Q: The target is a PhiE125 gp8 family phage protein from Alphaproteobacteria.

Target sequence: MIRTVLATGDLAPALAELKHWLGITRPADDAQLTGLIGAAMEACERFTGLSPIASTIEEVMEASHEWTRLASRPIARLTKIERLADDGTRTALGEEDYDLHLAGDGSAQLRLRSGPYLSRVVVTLEVGLAPDWPGLPDGLRHGILRFAAFLHREGEAAGGEPPAAIAALWRPWRVLRLA

Starting binder: SKSEEQRAVYQAIFDEKLAKAEEYIEQGKPENEIEYYLRHGERQLKSPGMFTKKQVEARKKRIAEIRKKLAQ

A: Every structure and outcome here is a computational prediction, not a laboratory measurement.

Q: The first mutant combines Q6I, Y37I and Q44Y. Binder Gln6 touches target Val175, and Gln44 grazes target Gly104. Binder Tyr37 rests on target Pro131 and Gly135, hydrogen-bonding to the latter's backbone. What happens?

A: Predicted binding is reduced, so the start remains the running best. The mutant cannot be placed reliably, leaving the cause unclear.

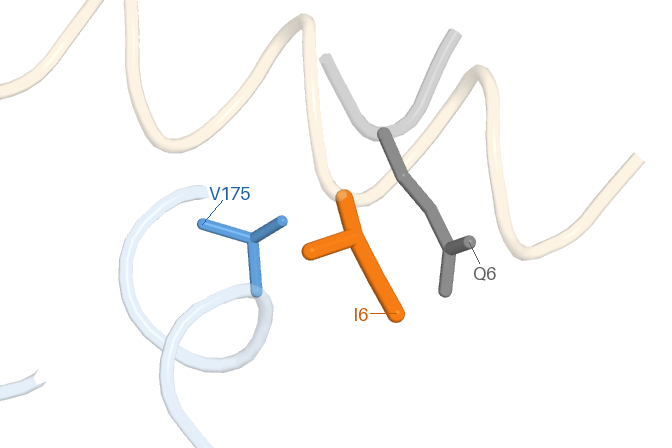
Q6I near target Val175, overlaid on the earlier pose, with the old side chain gray, the new one orange and target residues blue. Only one of the repeated predictions is pictured each time, with dashes for its possible hydrogen bonds; some don't hold up in repeat predictions, and the text doesn't count them.

Q: What about Y37F alone, which removes the hydroxyl from that ring?

A: Predicted binding is greatly improved, and this becomes the running best. Phe37 still covers target Pro131 and Gly135 but loses the hydrogen bond. Binder Glu16 and Lys20 gain hydrogen bonds to the backbones of target Asp138 and Pro134. The binder may settle differently, though the local contacts don't explain so large a gain.

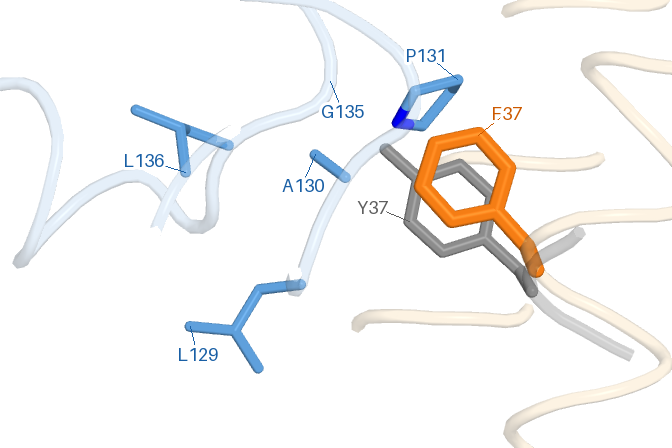
Y37F beside target Pro131 and Gly135.

Q: Next come K17M and Y36W. Binder Lys17 has no lasting contact. Binder Tyr36 lies against target Ala54, Ala76, Gly128, Ala130 and Pro131, hydrogen-bonding to the Gly128 backbone.

A: Predicted binding is essentially unchanged, and neither is kept. Met17 reaches target Leu129, and Trp36 adds target Glu126. Binder Tyr10 and Lys20 lose backbone hydrogen bonds, perhaps offsetting the extra packing.

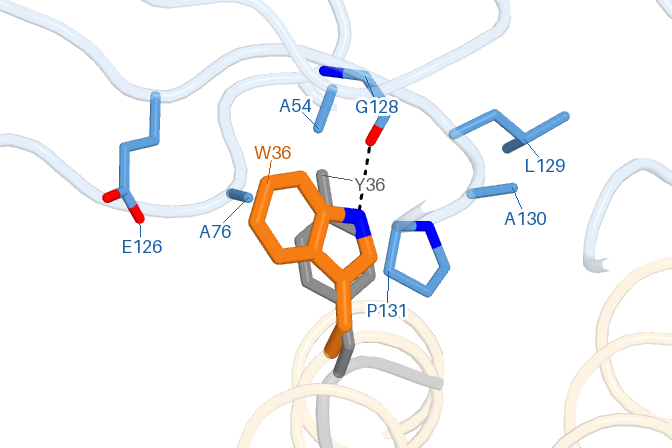
Y36W among target Ala54, Ala76, Glu126, Gly128 and Pro131.

Q: And E16I, K20T and R43Y? Binder Glu16 touches target Pro137 and bonds to the Asp138 backbone. Binder Lys20 forms a salt bridge with target Asp138 and bonds to the nearby backbone. Binder Arg43 bonds to the backbone of target Ile75 and touches Leu102 and Ala103.

A: These leave predicted binding greatly reduced, and are dropped. No dependable pose emerges. Removing several polar anchors at once is a plausible cause.

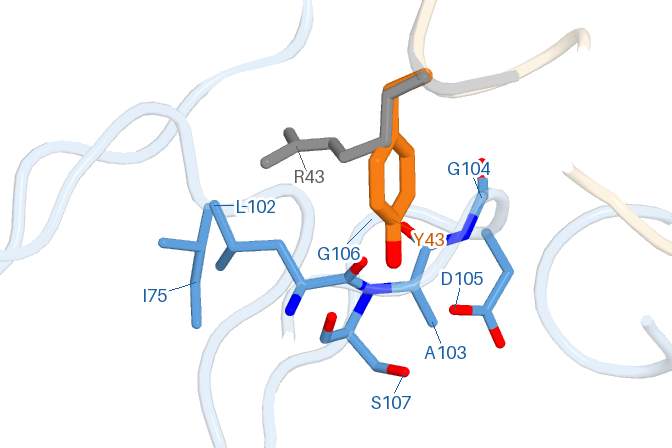
R43Y near target Ile75, Leu102 and Ala103, overlaid on the earlier pose.

Q: How do Y10L and I13M fare? Binder Tyr10 bonds to the backbone of target Gly104 and lies against Val175, Leu176 and Ala179. Binder Ile13 meets target Trp173.

A: Predicted binding is sharply reduced, so the running best stands. Leu10 only skims target Gly104, while Met13 adds target Leu176. Binder Val9 and Glu16 also lose contacts, suggesting that the first helix sits less well.

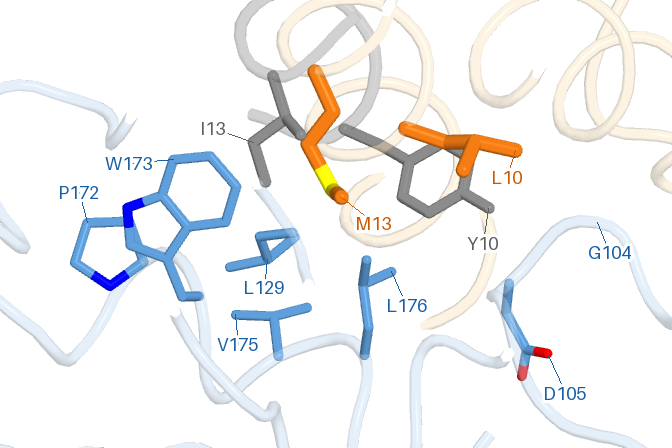
Y10L and I13M near target Gly104, Trp173, Val175 and Leu176.

Q: Another mutant carries Y10I, K17M and E33K. Binder Tyr10 and Lys17 are as before, and Glu33 touches target Pro131, close to the like-charged Asp132.

A: With predicted binding improved, all three enter the running best. Ile10 makes only light contact, but Met17 nestles against target Leu129, Pro137 and Trp173, and Lys33 forms a salt bridge with target Asp132. Filling a hydrophobic patch and turning repulsion into attraction could both help, though neither is isolated. Tyr10's hydrogen bond appears dispensable here.

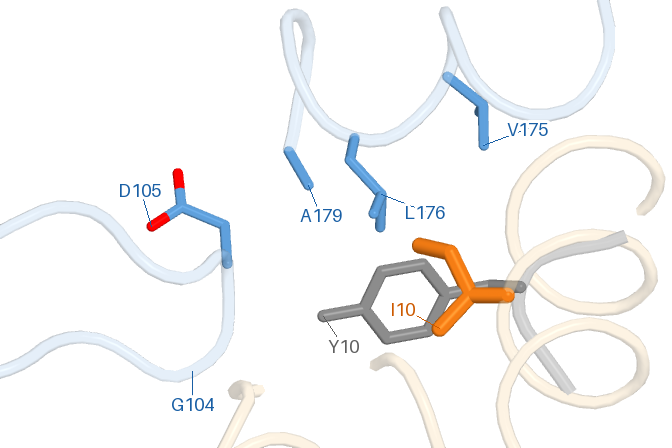
Y10I near target Val175, Leu176 and Ala179.

Q: What of K33A with R43M? Binder Lys33 holds that salt bridge, while Arg43 bonds to the backbone of target Ile75 and touches Leu102.

A: Predicted binding is reduced, and the pair is discarded. Ala33 retains only target Pro131, and Met43 touches target Ile75 and Leu102 without hydrogen bonding. The lost polar links may outweigh a new salt bridge between binder Arg39 and target Glu126.

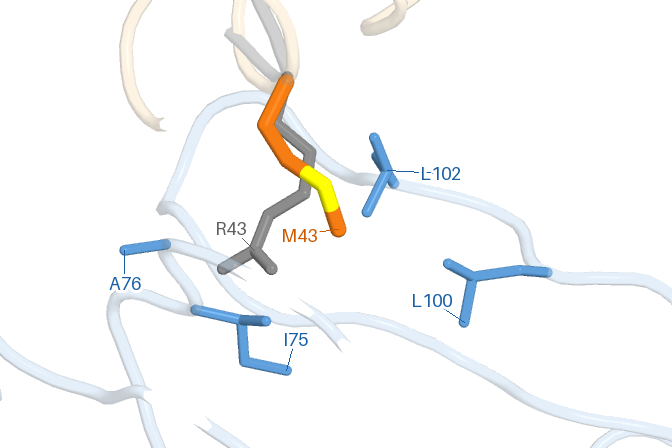
R43M near target Ile75 and Leu102, with the old binder overlaid on the new pose.

Q: Then I13V and F37A? Binder Ile13 now contacts target Trp173 and Leu176, and Phe37 covers target Pro131 and Gly135.

A: The result is much reduced predicted binding, and neither stays. Val13 loses target Leu176, and Ala37 makes no stable contact. A methyl group probably cannot replace the ring's broad face, although Val13 may contribute.

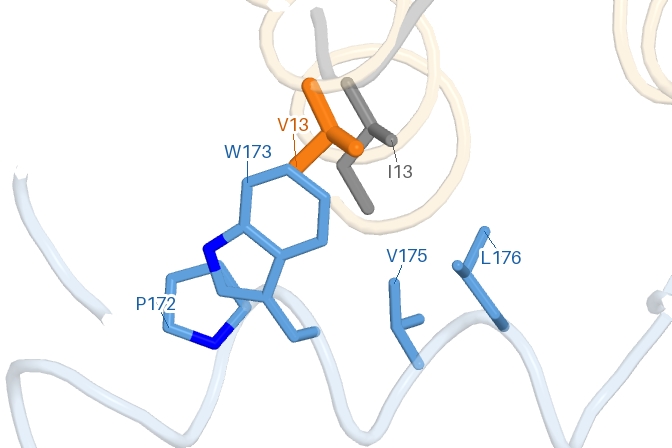
I13V near target Trp173 and Leu176.

Q: Consider E16V, K33M and Q44E. Binder Glu16 meets target Pro137 and the Asp138 backbone, Lys33 pairs with target Asp132, and Gln44 brushes target Gly104.

A: Predicted binding is strongly reduced, and the running best holds. The mutant has no trustworthy placement. Valine cannot supply Glu16's side-chain hydrogen bond, which may matter, but the mutations cannot be separated.

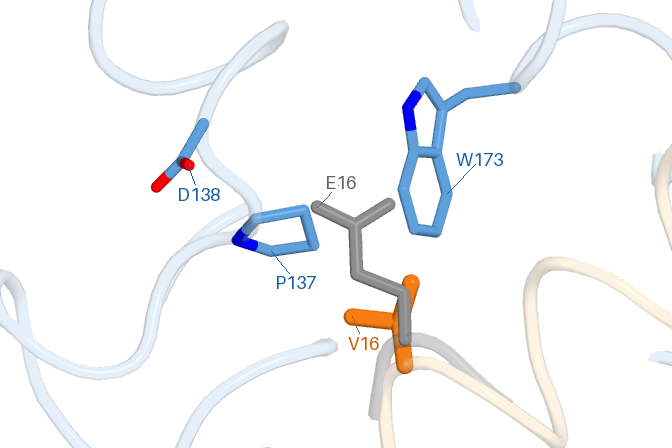
E16V near target Pro137 and Asp138, overlaid on the earlier pose.

Q: What do Y24M and R43E do? Binder Tyr24 hydrogen-bonds to target Asp132 and the Gly135 backbone, and touches Pro134. Binder Arg43 still bonds to the backbone of target Ile75.

A: They give reduced predicted binding and are not kept. The binder shifts, with Met24 retaining only target Gly135 and Glu43 only target Leu102. Neither replacement can donate the original hydrogen bonds, which likely helped position the helices.

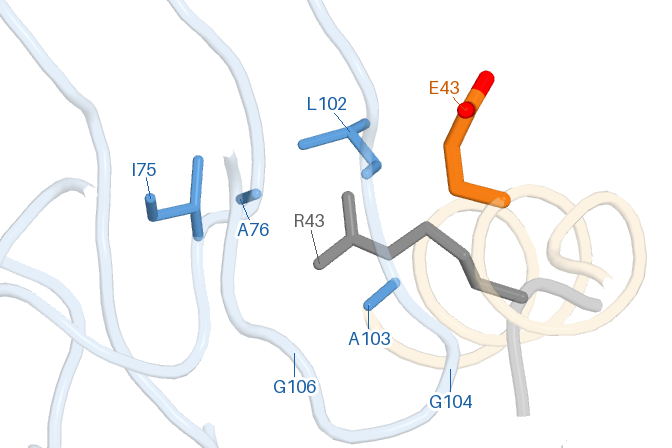
R43E near target Ile75 and Leu102.

Q: How about I13L and Y36V? Binder Ile13 sits on target Trp173 and Leu176, while Tyr36 spans the target's surface from Ala54 and Ala76 to Pro131 and bonds to the Gly128 backbone.

A: Predicted binding is about unchanged, so nothing carries forward. Leu13 trades target Leu176 for Pro172, and Val36 keeps only target Ala130 and Pro131. New contacts from binder His40 and Arg43 may compensate, so a ring at 36 seems optional.

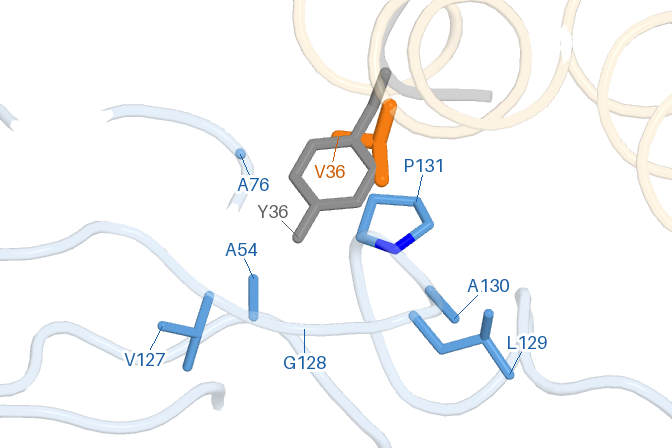
Y36V near target Gly128, Ala130 and Pro131.

Q: Now I13E, Y36K and F37I. Binder Ile13 and Tyr36 have those same partners, and Phe37 lies over target Pro131 and Gly135.

A: Here predicted binding is heavily reduced, and all are dropped. The pose is too uncertain to read. Charges on largely nonpolar surfaces could be costly, as could losing the ring at 37.

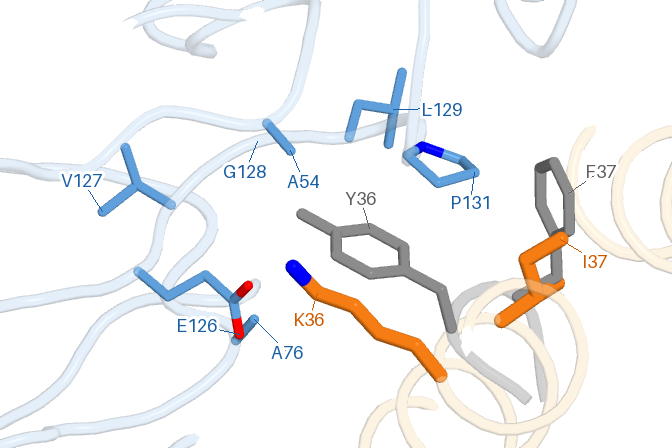
Y36K and F37I near target Ala76, Gly128 and Pro131, overlaid on the earlier pose.

Q: What about Y36W with F37Y, replacing the binder's rings at target Gly128 and Gly135?

A: Predicted binding is improved, making this the running best. Trp36 keeps the backbone hydrogen bond and extends to target Glu126 and Val127, while Tyr37 regains its bond to target Gly135. Broader coverage may help. Yet Y36W with K17M made no difference earlier, and phenylalanine once beat tyrosine at 37, so the benefit seems to depend on the surrounding residues.

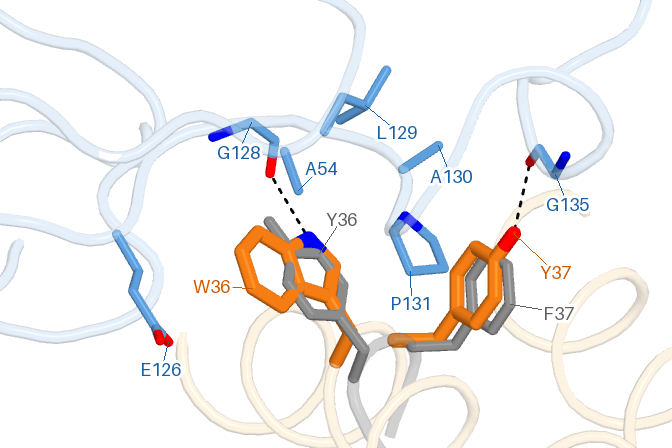
Y36W and F37Y near target Glu126, Gly128, Pro131 and Gly135.

Q: And I13V, K33I and W36T? Binder Ile13 touches target Trp173 and Leu176, Lys33 pairs with target Asp132, and Trp36 spreads around target Gly128.

A: Predicted binding is roughly unchanged, and the running best stays. The binder adopts another pose, with Val13 on target Pro172, Ile33 on target Pro74 and Ala76, and Thr36 on target Pro74. The tie therefore says little about these mutations in the earlier arrangement.

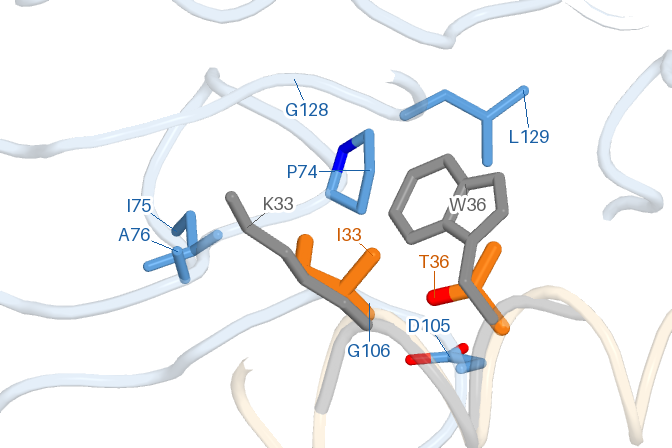
W36T and K33I near target Pro74 and Ala76, with the old binder overlaid on the new pose.

Q: What happens with V9M, I13N and K33M? Binder Val9 touches target Pro172 and Val175, and Ile13 and Lys33 are as just described.

A: Again predicted binding is effectively unchanged, and none is adopted. Met9 keeps the same partners, and Asn13 touches target Trp173 while bonding to the Pro172 backbone. Met33 retains only target Pro131, suggesting that the salt bridge is not essential.

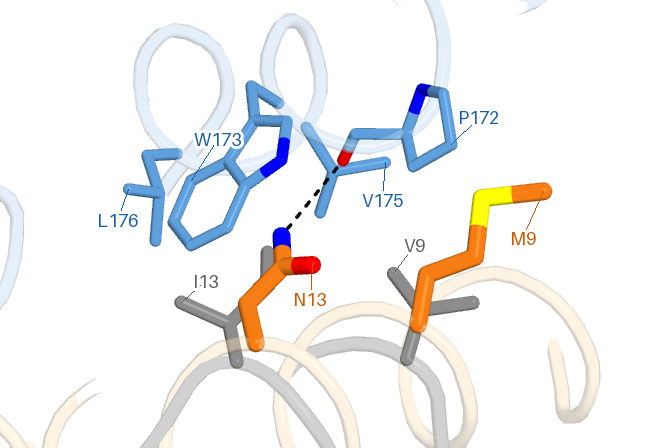
I13N and V9M near target Pro172, Trp173 and Val175.

Q: Which design is best overall?

A: The one carrying Y10I, K17M, E33K and Y36W, with position 37 back to tyrosine. Its modelled interface is confident, and predicted binding is greatly improved over the start.

Final binder: SKSEEQRAVIQAIFDEMLAKAEEYIEQGKPENKIEWYLRHGERQLKSPGMFTKKQVEARKKRIAEIRKKLAQ

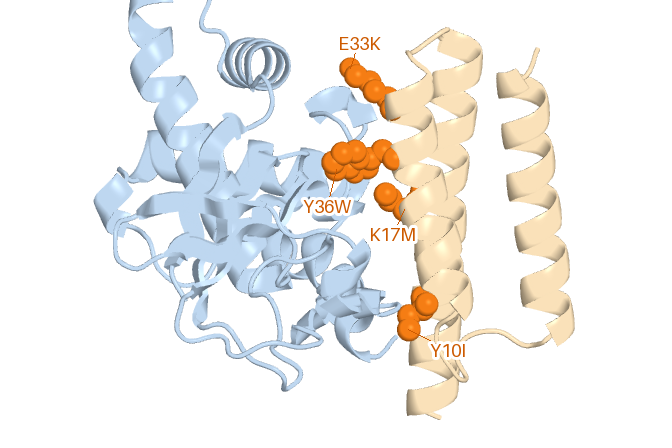
The whole final complex, with the target pale blue, the binder pale orange and side chains that differ from the start as orange spheres.

Q: What does this target want from a binder?

A: The predictions favor an aromatic ring at binder position 37, over target Pro131 and Gly135. Tryptophan at 36 covers the surface around target Gly128, though a smaller residue can be tolerated. Nonpolar side chains at binder positions 9, 10, 13 and 17 suit the patch formed by target Leu129, Pro137, Pro172, Trp173, Val175 and Leu176, and 13 also accepts asparagine.

Among the binder's polar residues, they favor Glu16 at the backbone of target Asp138, Lys20 at its side chain, Tyr24 at target Asp132 and Gly135, and Arg43 near target Leu102. Lysine at 33 complements target Asp132 but appears replaceable.

They disfavor alanine or isoleucine at 37, charges at 13 and 36, and replacing the binder's Glu16, Lys20, Tyr24 or Arg43. Each warning comes from combined mutations, so individual effects remain uncertain.